The surface that this binder covered on the phage protein Gp37/Gp68 comprised an exposed β-strand, a largely hydrophobic helix face beside it, and loops near both ends of the chain. The binder, an 86-residue miniprotein, laid its first helix against that face and paired one of its own strands with the target's.

Target sequence: MGDLFHEEVSERFIAHIWQTMANYPHIVFQILTKRAERLSALSHNLPLLSNVWLGVSVEDQKSLYRIAHLRRASAALRFLSIEPLLEDLGEVDLSDMDWVIVGGESGYKARPLHADWVRALRNQCQEKEVAFFFKQWGGVNKKQSGHLLDGRVWEDYPKRREPV

Starting binder sequence: MKVELIKKEDTERKAVLTLKVTSDEAFKNNEELLSFLPPIADEAFKIFRKEFPGESSEDLIFPPQLNEYYIENGRSILIIELIKIR

In silico complex, binder last:
Amino acid sequence: MGDLFHEEVSERFIAHIWQTMANYPHIVFQILTKRAERLSALSHNLPLLSNVWLGVSVEDQKSLYRIAHLRRASAALRFLSIEPLLEDLGEVDLSDMDWVIVGGESGYKARPLHADWVRALRNQCQEKEVAFFFKQWGGVNKKQSGHLLDGRVWEDYPKRREPV
Amino acid sequence: MKVELIKKEDTERKAVLTLKVTSDEAFKNNEELLSFLPPIADEAFKIFRKEFPGESSEDLIFPPQLNEYYIENGRSILIIELIKIR
Repeated sequence: MGDLFHEEVSERFIAHIWQTMANYPHIVFQILTKRAERLSALSHNLPLLSNVWLGVSVEDQKSLYRIAHLRRASAALRFLSIEPLLEDLGEVDLSDMDWVIVGGESGYKARPLHADWVRALRNQCQEKEVAFFFKQWGGVNKKQSGHLLDGRVWEDYPKRREPV
Repeated sequence: MKVELIKKEDTERKAVLTLKVTSDEAFKNNEELLSFLPPIADEAFKIFRKEFPGESSEDLIFPPQLNEYYIENGRSILIIELIKIR
């Protein structure tokens, strides 16, 4: 699925999609982008919808800057999609984040995912009371690699909040 | 367009419907795919009410990361999930 905030997607089309989502308030739509700066800038001209959750892709140290842009966006709920997690991210500023999703790279050329990287993110989420979801380890055969972290499933979801 | 239930999970903490969406023709671009959000949501909602008739249909969640996408016989196929957190 493409990125709604890609430069070639017009602001008018984005506004149309927002109006469409507003017509289904009982369904939560998750909007994920790599274009964090555009998301931040445009979100202030869009209605604040409690059923629209905004997120950015974060894969490595070079993409951590996207978190600050998401923090500044006008959003009812903010999430990080760390899929794939490609390196140790160290300490991450999770202020005003509601949900973190972590997963490994899948497929023929999947890069390794080290458990200590995932544990660091989980522990930070626990400290900040951010919902943590571990999707899977990835690799060539993701069914074989599974989705247990330290012997358990981590499938926390954030709770929907009404915007102020 | 056709939306089919292909898997149902019902646990104490959540209900999950896995849905197969089959388009009439393969989508040309992202804007065309996104224009089908209302019809897909509407059909998924009908399936949820049929499968969980006493359950509140508030806050049904479509995760963005749960899209298998492929072309089959000139049609776009999407595998999506609809999730109710209890």

All structures and effects described here came from computation, and none was measured in an experiment. Each variant was made from, and compared with, the parent sequence, meaning the best design up to that point.

## Variant 1: E31A and L60S

The binder's helix residue Glu31 rested against target Phe13, while its strand residue Leu60 formed backbone hydrogen bonds with target His26 and Val28. Together, E31A and L60S produced a large predicted loss and were not kept. The variant could not be placed reliably on the target. Serine may have supported the pairing strand less well than leucine, but either substitution could have been responsible.

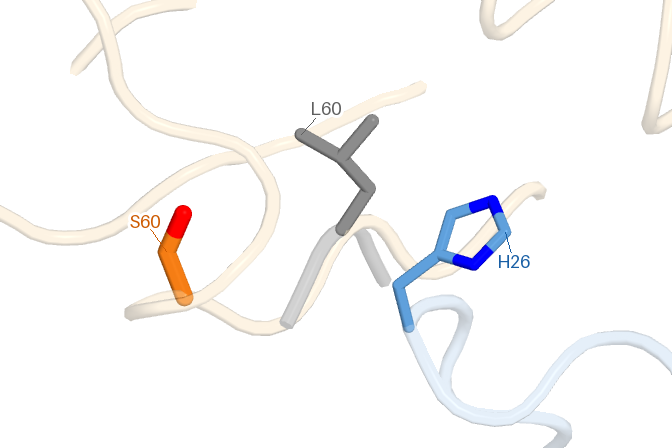
L60S near target His26, with the variant superimposed on the parent's pose, the old side chain in gray, the new one in orange and the target in blue. Here and below, any dashes link polar atoms that lie close in one sampled model; the discussion ignores those that don't recur across predictions.

## Variant 2: L34W

Leu34, on the binder helix, touched target Leu4 and Phe13. With tryptophan there, the modelled interaction became much stronger, and L34W entered the parent sequence. Trp34 kept both contacts, also reached target Met1, Ile17 and Ile31, and hydrogen-bonded to the backbone of target Gly2. The broad indole ring probably filled a hydrophobic hollow too large for leucine, while its NH offered a polar anchor.

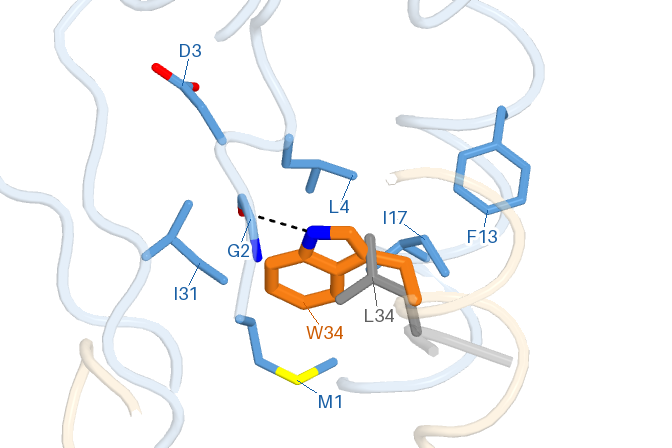
L34W among target Met1, Gly2, Leu4, Phe13, Ile17 and Ile31.

## Variant 3: L33D and L37I

In the same helix, Leu33 contacted target Met1, and Leu37 contacted target Thr20 and Phe29. Computed binding fell sharply with L33D and L37I, so the parent sequence stood. Asp33 stayed against Met1 and bonded to the target's Gly2 backbone, while Ile37 kept Phe29 but lost Thr20. A charge beside hydrophobic groups and a β-branched residue within a helix are both plausible costs, which this pair could not separate.

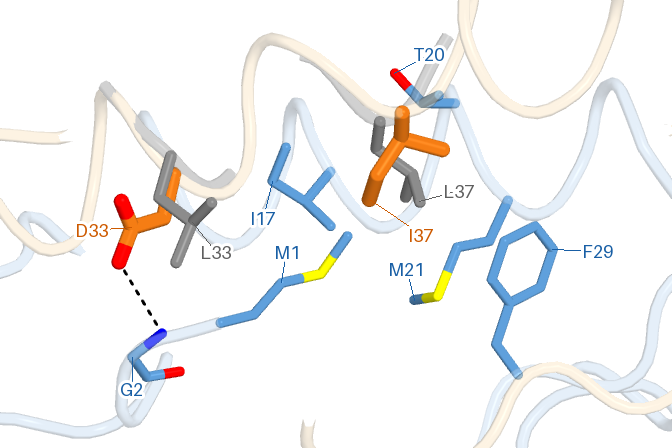
L33D and L37I with target Met1, Gly2, Thr20 and Phe29.

## Variant 4: F62L

Phe62, on the binder's pairing strand, lay against target Ile27 and shared a backbone hydrogen bond with target Val28. Leucine gave a predicted gain, and F62L was carried forward. Both interactions survived, and new contacts joined binder Asn30, Ile61 and Pro63 to target Val9, Tyr157 and Gln30, respectively. A smaller side chain that was still hydrophobic may have let the surrounding interface settle closer.

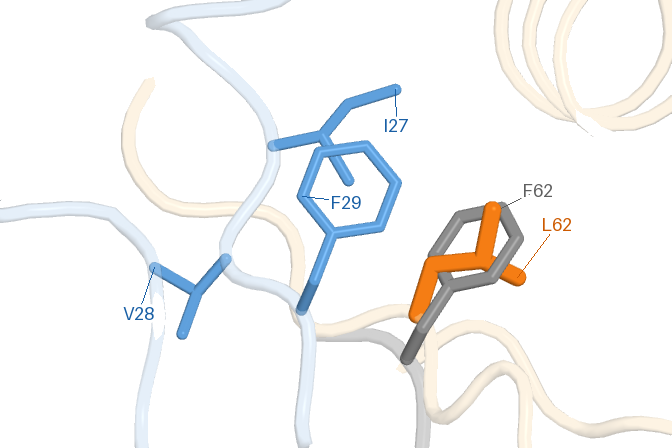
F62L beside target Ile27, Val28 and Phe29.

## Variant 5: L66H

Leu66, in a binder loop, only grazed target Met1. Histidine left predicted affinity essentially unchanged and was not adopted. His66 met target Lys135, while binder Ile61 lost contact with target Tyr157, so the two changes may have offset each other.

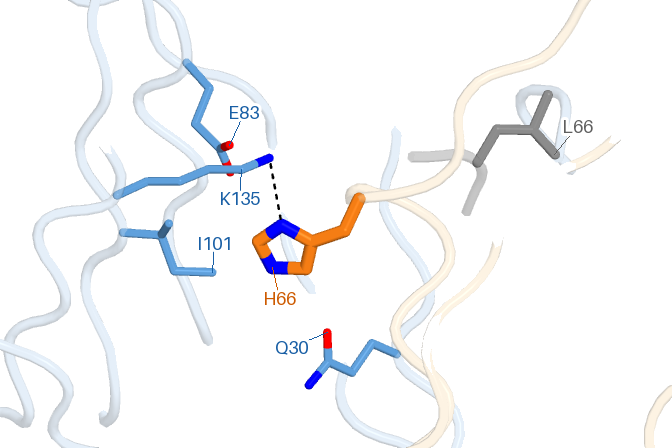
L66H with target Gln30, Glu83, Ile101 and Lys135, the parent binder superimposed on the variant's pose.

## Variant 6: L60F and P64L

Binder Leu60 paired through its backbone with target His26 and Val28, and Pro64, in the following loop, brushed target Met1 and Gln30. The combination of L60F and P64L was expected to reduce affinity and was set aside. Phe60 kept the pairing and touched target Ile27. Leu64 made backbone bonds with Met1 and Gln30 and contacted target Phe29 and Ile31. However, binder Asp59 lost its salt bridge to target Arg160, and binder Gln65 its bond to the target's Leu32 backbone. Those losses, or the loss of proline's rigidity, may have outweighed the additions.

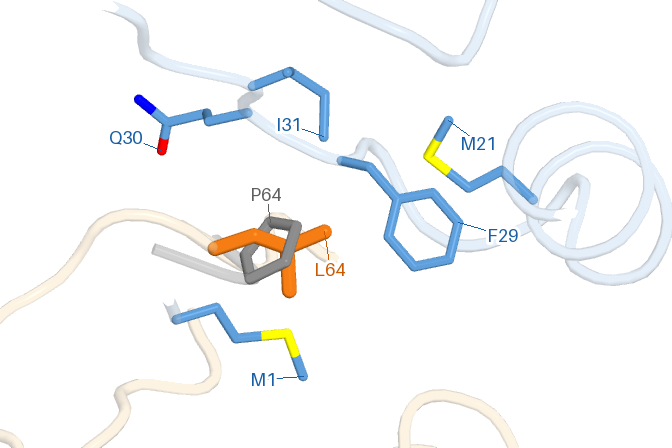
P64L with target Met1, Phe29, Gln30 and Ile31.

## Variant 7: D42Y

Asp42, on the binder helix, leaned on target Tyr24 and hydrogen-bonded to it. Computed binding held roughly steady with tyrosine, and the parent kept Asp42. Tyr42 touched Tyr24 without the bond. New packing by binder Ala41 and Leu60 on the target strand perhaps compensated for this and for contacts lost by binder Asn30 and Glu31.

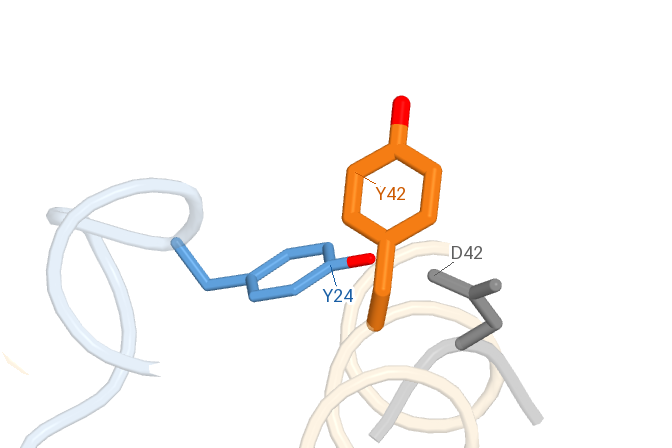
D42Y next to target Tyr24.

## Variant 8: N30R

Binder Asn30 hydrogen-bonded to the backbone of target Gly2 and Asp3 and touched target Val9. Arginine brought neither a clear predicted gain nor a loss, and was not retained. Arg30 lay along target His6, Glu8 and Val9 and formed a salt bridge with Glu8, apparently an even trade for the hydrogen bonds.

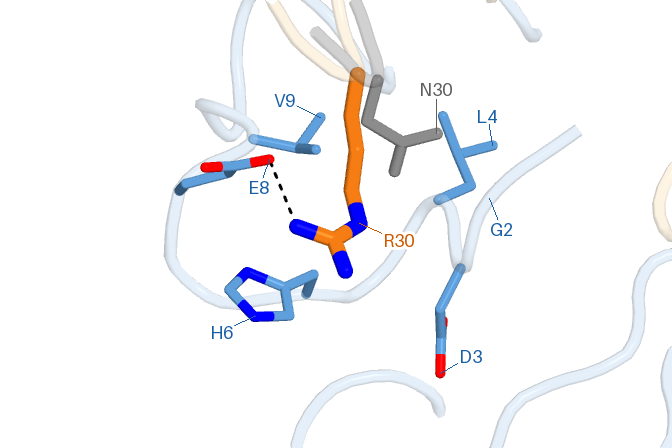
N30R with target Gly2, Asp3, His6, Glu8 and Val9.

## Variant 9: W34L

Binder Trp34 contacted target Leu4, Phe13, Ile17 and Ile31 and bonded to the target's Gly2 backbone. Returning it to leucine made the modelled interaction much weaker, so tryptophan stayed. Leu34 reached only Phe13, and nearby binder Asn30 also lost contacts. This mirrored variant 2 and supported the idea that the hollow needed a large side chain.

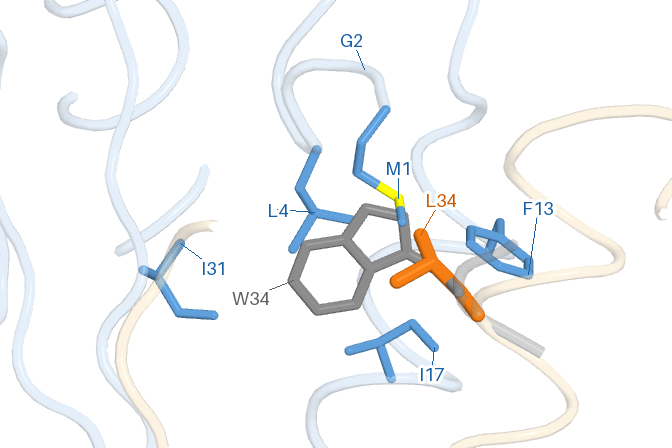
W34L among target Gly2, Leu4, Phe13, Ile17 and Ile31.

## Variant 10: S57N

Ser57, in the binder loop before the pairing strand, made only glancing contact with target His26. Asparagine was expected to have little effect on affinity, and the parent sequence remained. Asn57 was just as peripheral. Binder Asp59 and Leu60 lost their backbone bonds to His26, and the salt bridge to target Arg160 disappeared, so the contacts did not explain the neutral result.

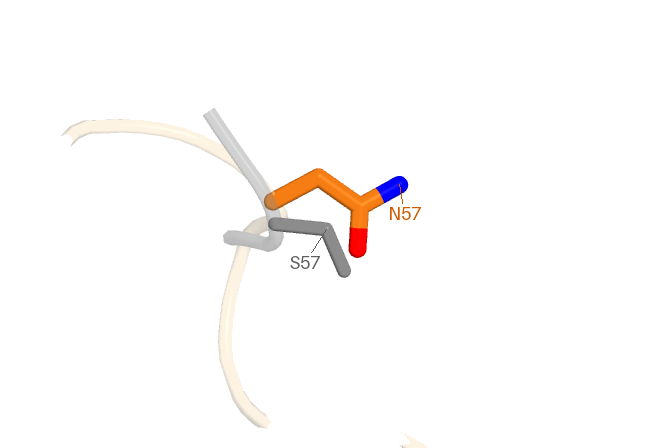
S57N, with no target residue near enough to be shown.

## Variant 11: K14I

Lys14, on the binder's second strand, formed a salt bridge with target Glu155. Computed binding went down with isoleucine, which was dropped. Ile14 merely skimmed target Tyr157, and removal of the charge pair was the likely cost.

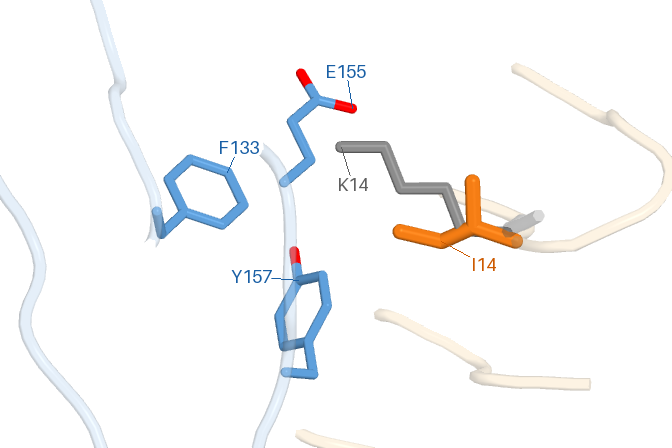
K14I near target Phe133, Glu155 and Tyr157.

## Variant 12: I40V

Ile40, on the binder helix, had no lasting contact with the target. Shortening it to valine led to a predicted loss, and isoleucine was retained. Val40 had no lasting contact either, but binder Glu31, Pro63 and Gln65 lost interactions, while binder Pro64 gained one with target Leu32. The effect was presumably indirect, perhaps through looser packing within the binder.

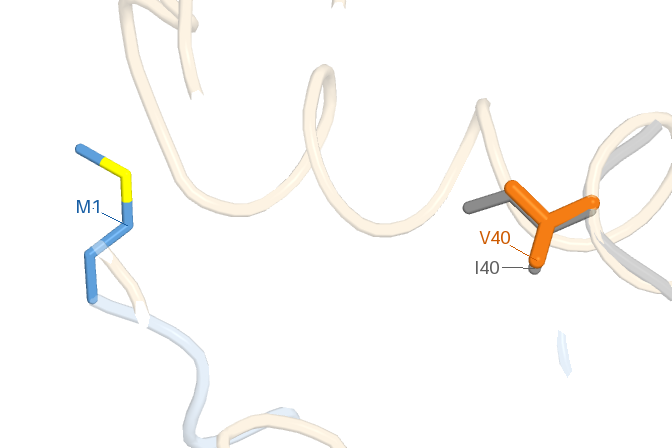
I40V with target Met1.

## Variant 13: K14R

Binder Lys14, the salt-bridge partner of target Glu155, was next replaced by arginine. The modelled interaction was about as strong as before, so lysine stayed. Arg14 preserved the bridge, touched target Phe133 and hydrogen-bonded to target Tyr157, although interactions with target His26 and Arg160 were lost elsewhere. Alongside K14I, this suggested that the positive charge mattered more than which residue supplied it.

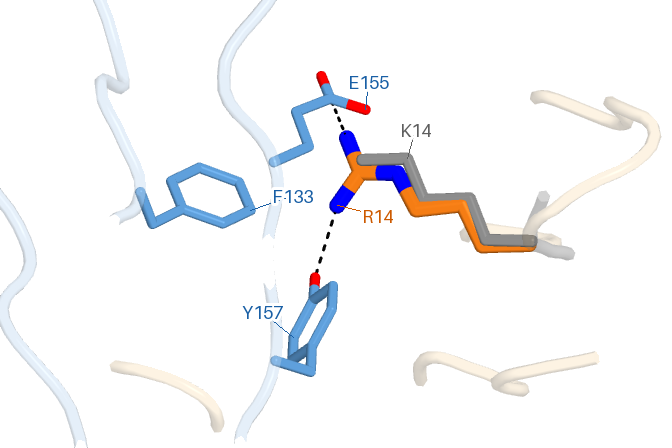
K14R near target Phe133, Glu155 and Tyr157.

## Variant 14: L62D

Binder Leu62 sat against target Ile27 and paired with the backbone of target Val28. Aspartate was expected to reduce affinity greatly and was not kept. Asp62 lost both interactions, making a backbone hydrogen bond to target Gln30 instead, and the following binder loop found new partners in target Glu83 and Lys135. A carboxylate is costly to remove from water, which probably made it a poor match for a site that accepted phenylalanine and leucine.

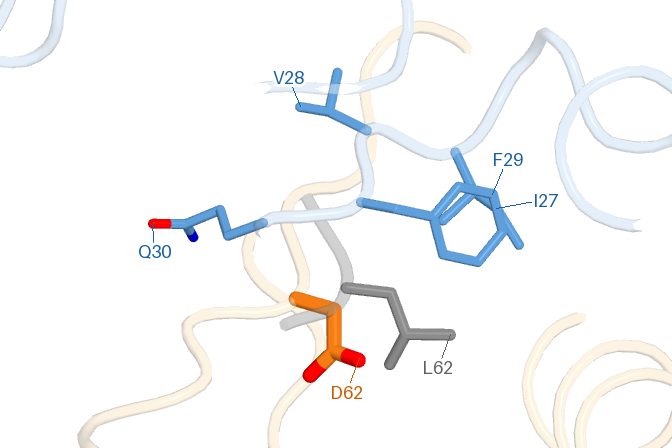
L62D beside target Ile27, Val28, Phe29 and Gln30.

## Variant 15: D42I

Binder Asp42, which touched and hydrogen-bonded to target Tyr24, was changed to isoleucine. A large predicted loss followed, leaving the parent sequence as it was. Ile42 still touched Tyr24, but binder Pro38 and Ala41 lost their interactions with it. Because tyrosine had given up the same hydrogen bond without a net penalty, isoleucine's β-branched shape or wholly nonpolar character was the likelier cause.

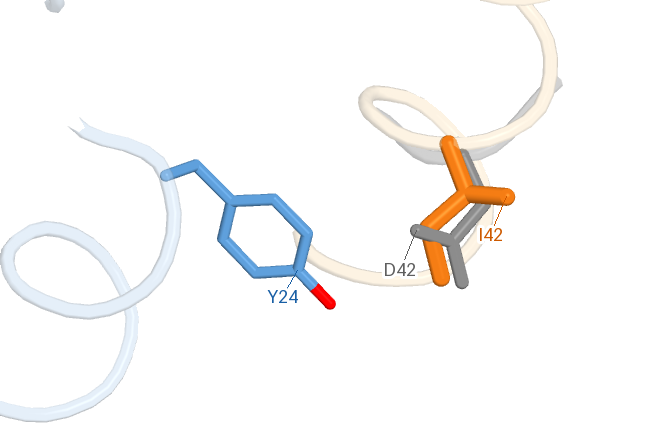
D42I next to target Tyr24.

## Variant 16: P38G and I85V

Pro38, within the binder helix, contacted target Thr20 and made a backbone hydrogen bond to target Tyr24. Ile85, on the binder's last strand, rested on target Tyr157. Together, P38G and I85V were expected to enhance affinity, and both joined the parent sequence. Gly38 kept the bond but left Thr20, and Val85 still met Tyr157. Binder Leu37 gained target Met21, while binder Asn30 lost target Val9. Removing proline may have let the helix reseat itself, although neither substitution was tested alone.

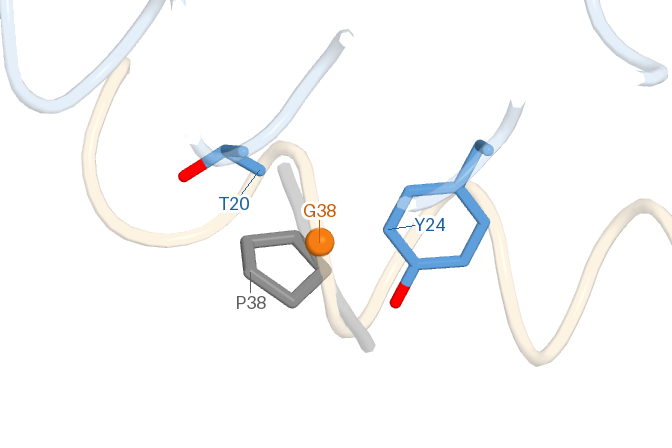
P38G with target Thr20 and Tyr24.

## Variant 17: S35Y

Ser35, on the binder helix, scarcely reached target Phe13. With tyrosine, computed binding hardly moved, and the substitution was not adopted. Tyr35 only brushed target Phe13, His16 and Ile17, suggesting that the ring stayed at the rim of the interface.

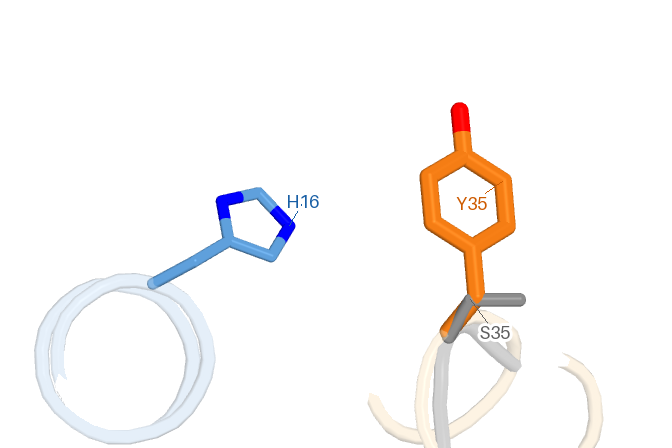
S35Y near target His16.

## What the target favored

The best design overall was variant 16, carrying L34W, P38G, F62L and I85V. Its interface was modelled with confidence, and its predicted binding was far stronger than that of the starting design.

Final binder sequence: MKVELIKKEDTERKAVLTLKVTSDEAFKNNEELWSFLGPIADEAFKIFRKEFPGESSEDLILPPQLNEYYIENGRSILIIELIKVR

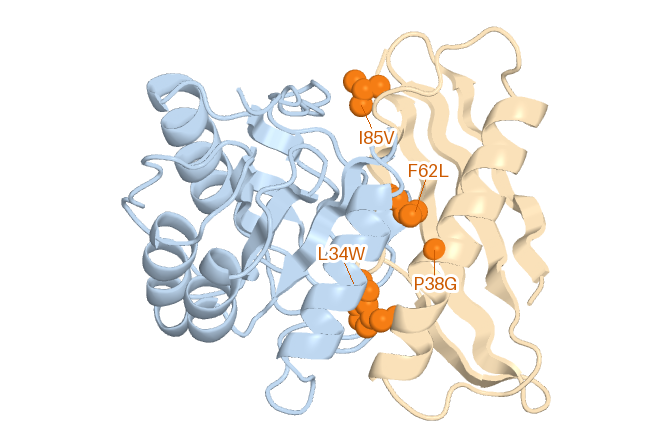
The final complex, with the target in pale blue, the binder in pale orange and the side chains that differ from the start as orange spheres.

The predictions favored a binder that combined a hydrophobic helix face with backbone pairing along target His26 to Gln30, supplied by binder residues 59 to 62. The clearest preference was for tryptophan at binder position 34, spanning target Leu4, Phe13, Ile17 and Ile31 and bonding to Gly2. Binder position 62 was best served by a medium-sized hydrophobic residue against target Ile27, and position 14 by a positive charge facing target Glu155. Aspartate or tyrosine suited binder position 42 beside target Tyr24, while binder Gly38 and Val85 were supported only as a pair. Binder positions 30, 35, 57 and 66 tolerated the substitutions tried, without benefit.

The predictions argued against leucine at binder position 34, aspartate at 62, isoleucine at 14 or 42, and trimming Ile40, even though it made no steady contact with the target. They also disfavored the pairs E31A with L60S, L33D with L37I, and L60F with P64L, the last a reminder that added contacts need not mean stronger predicted binding.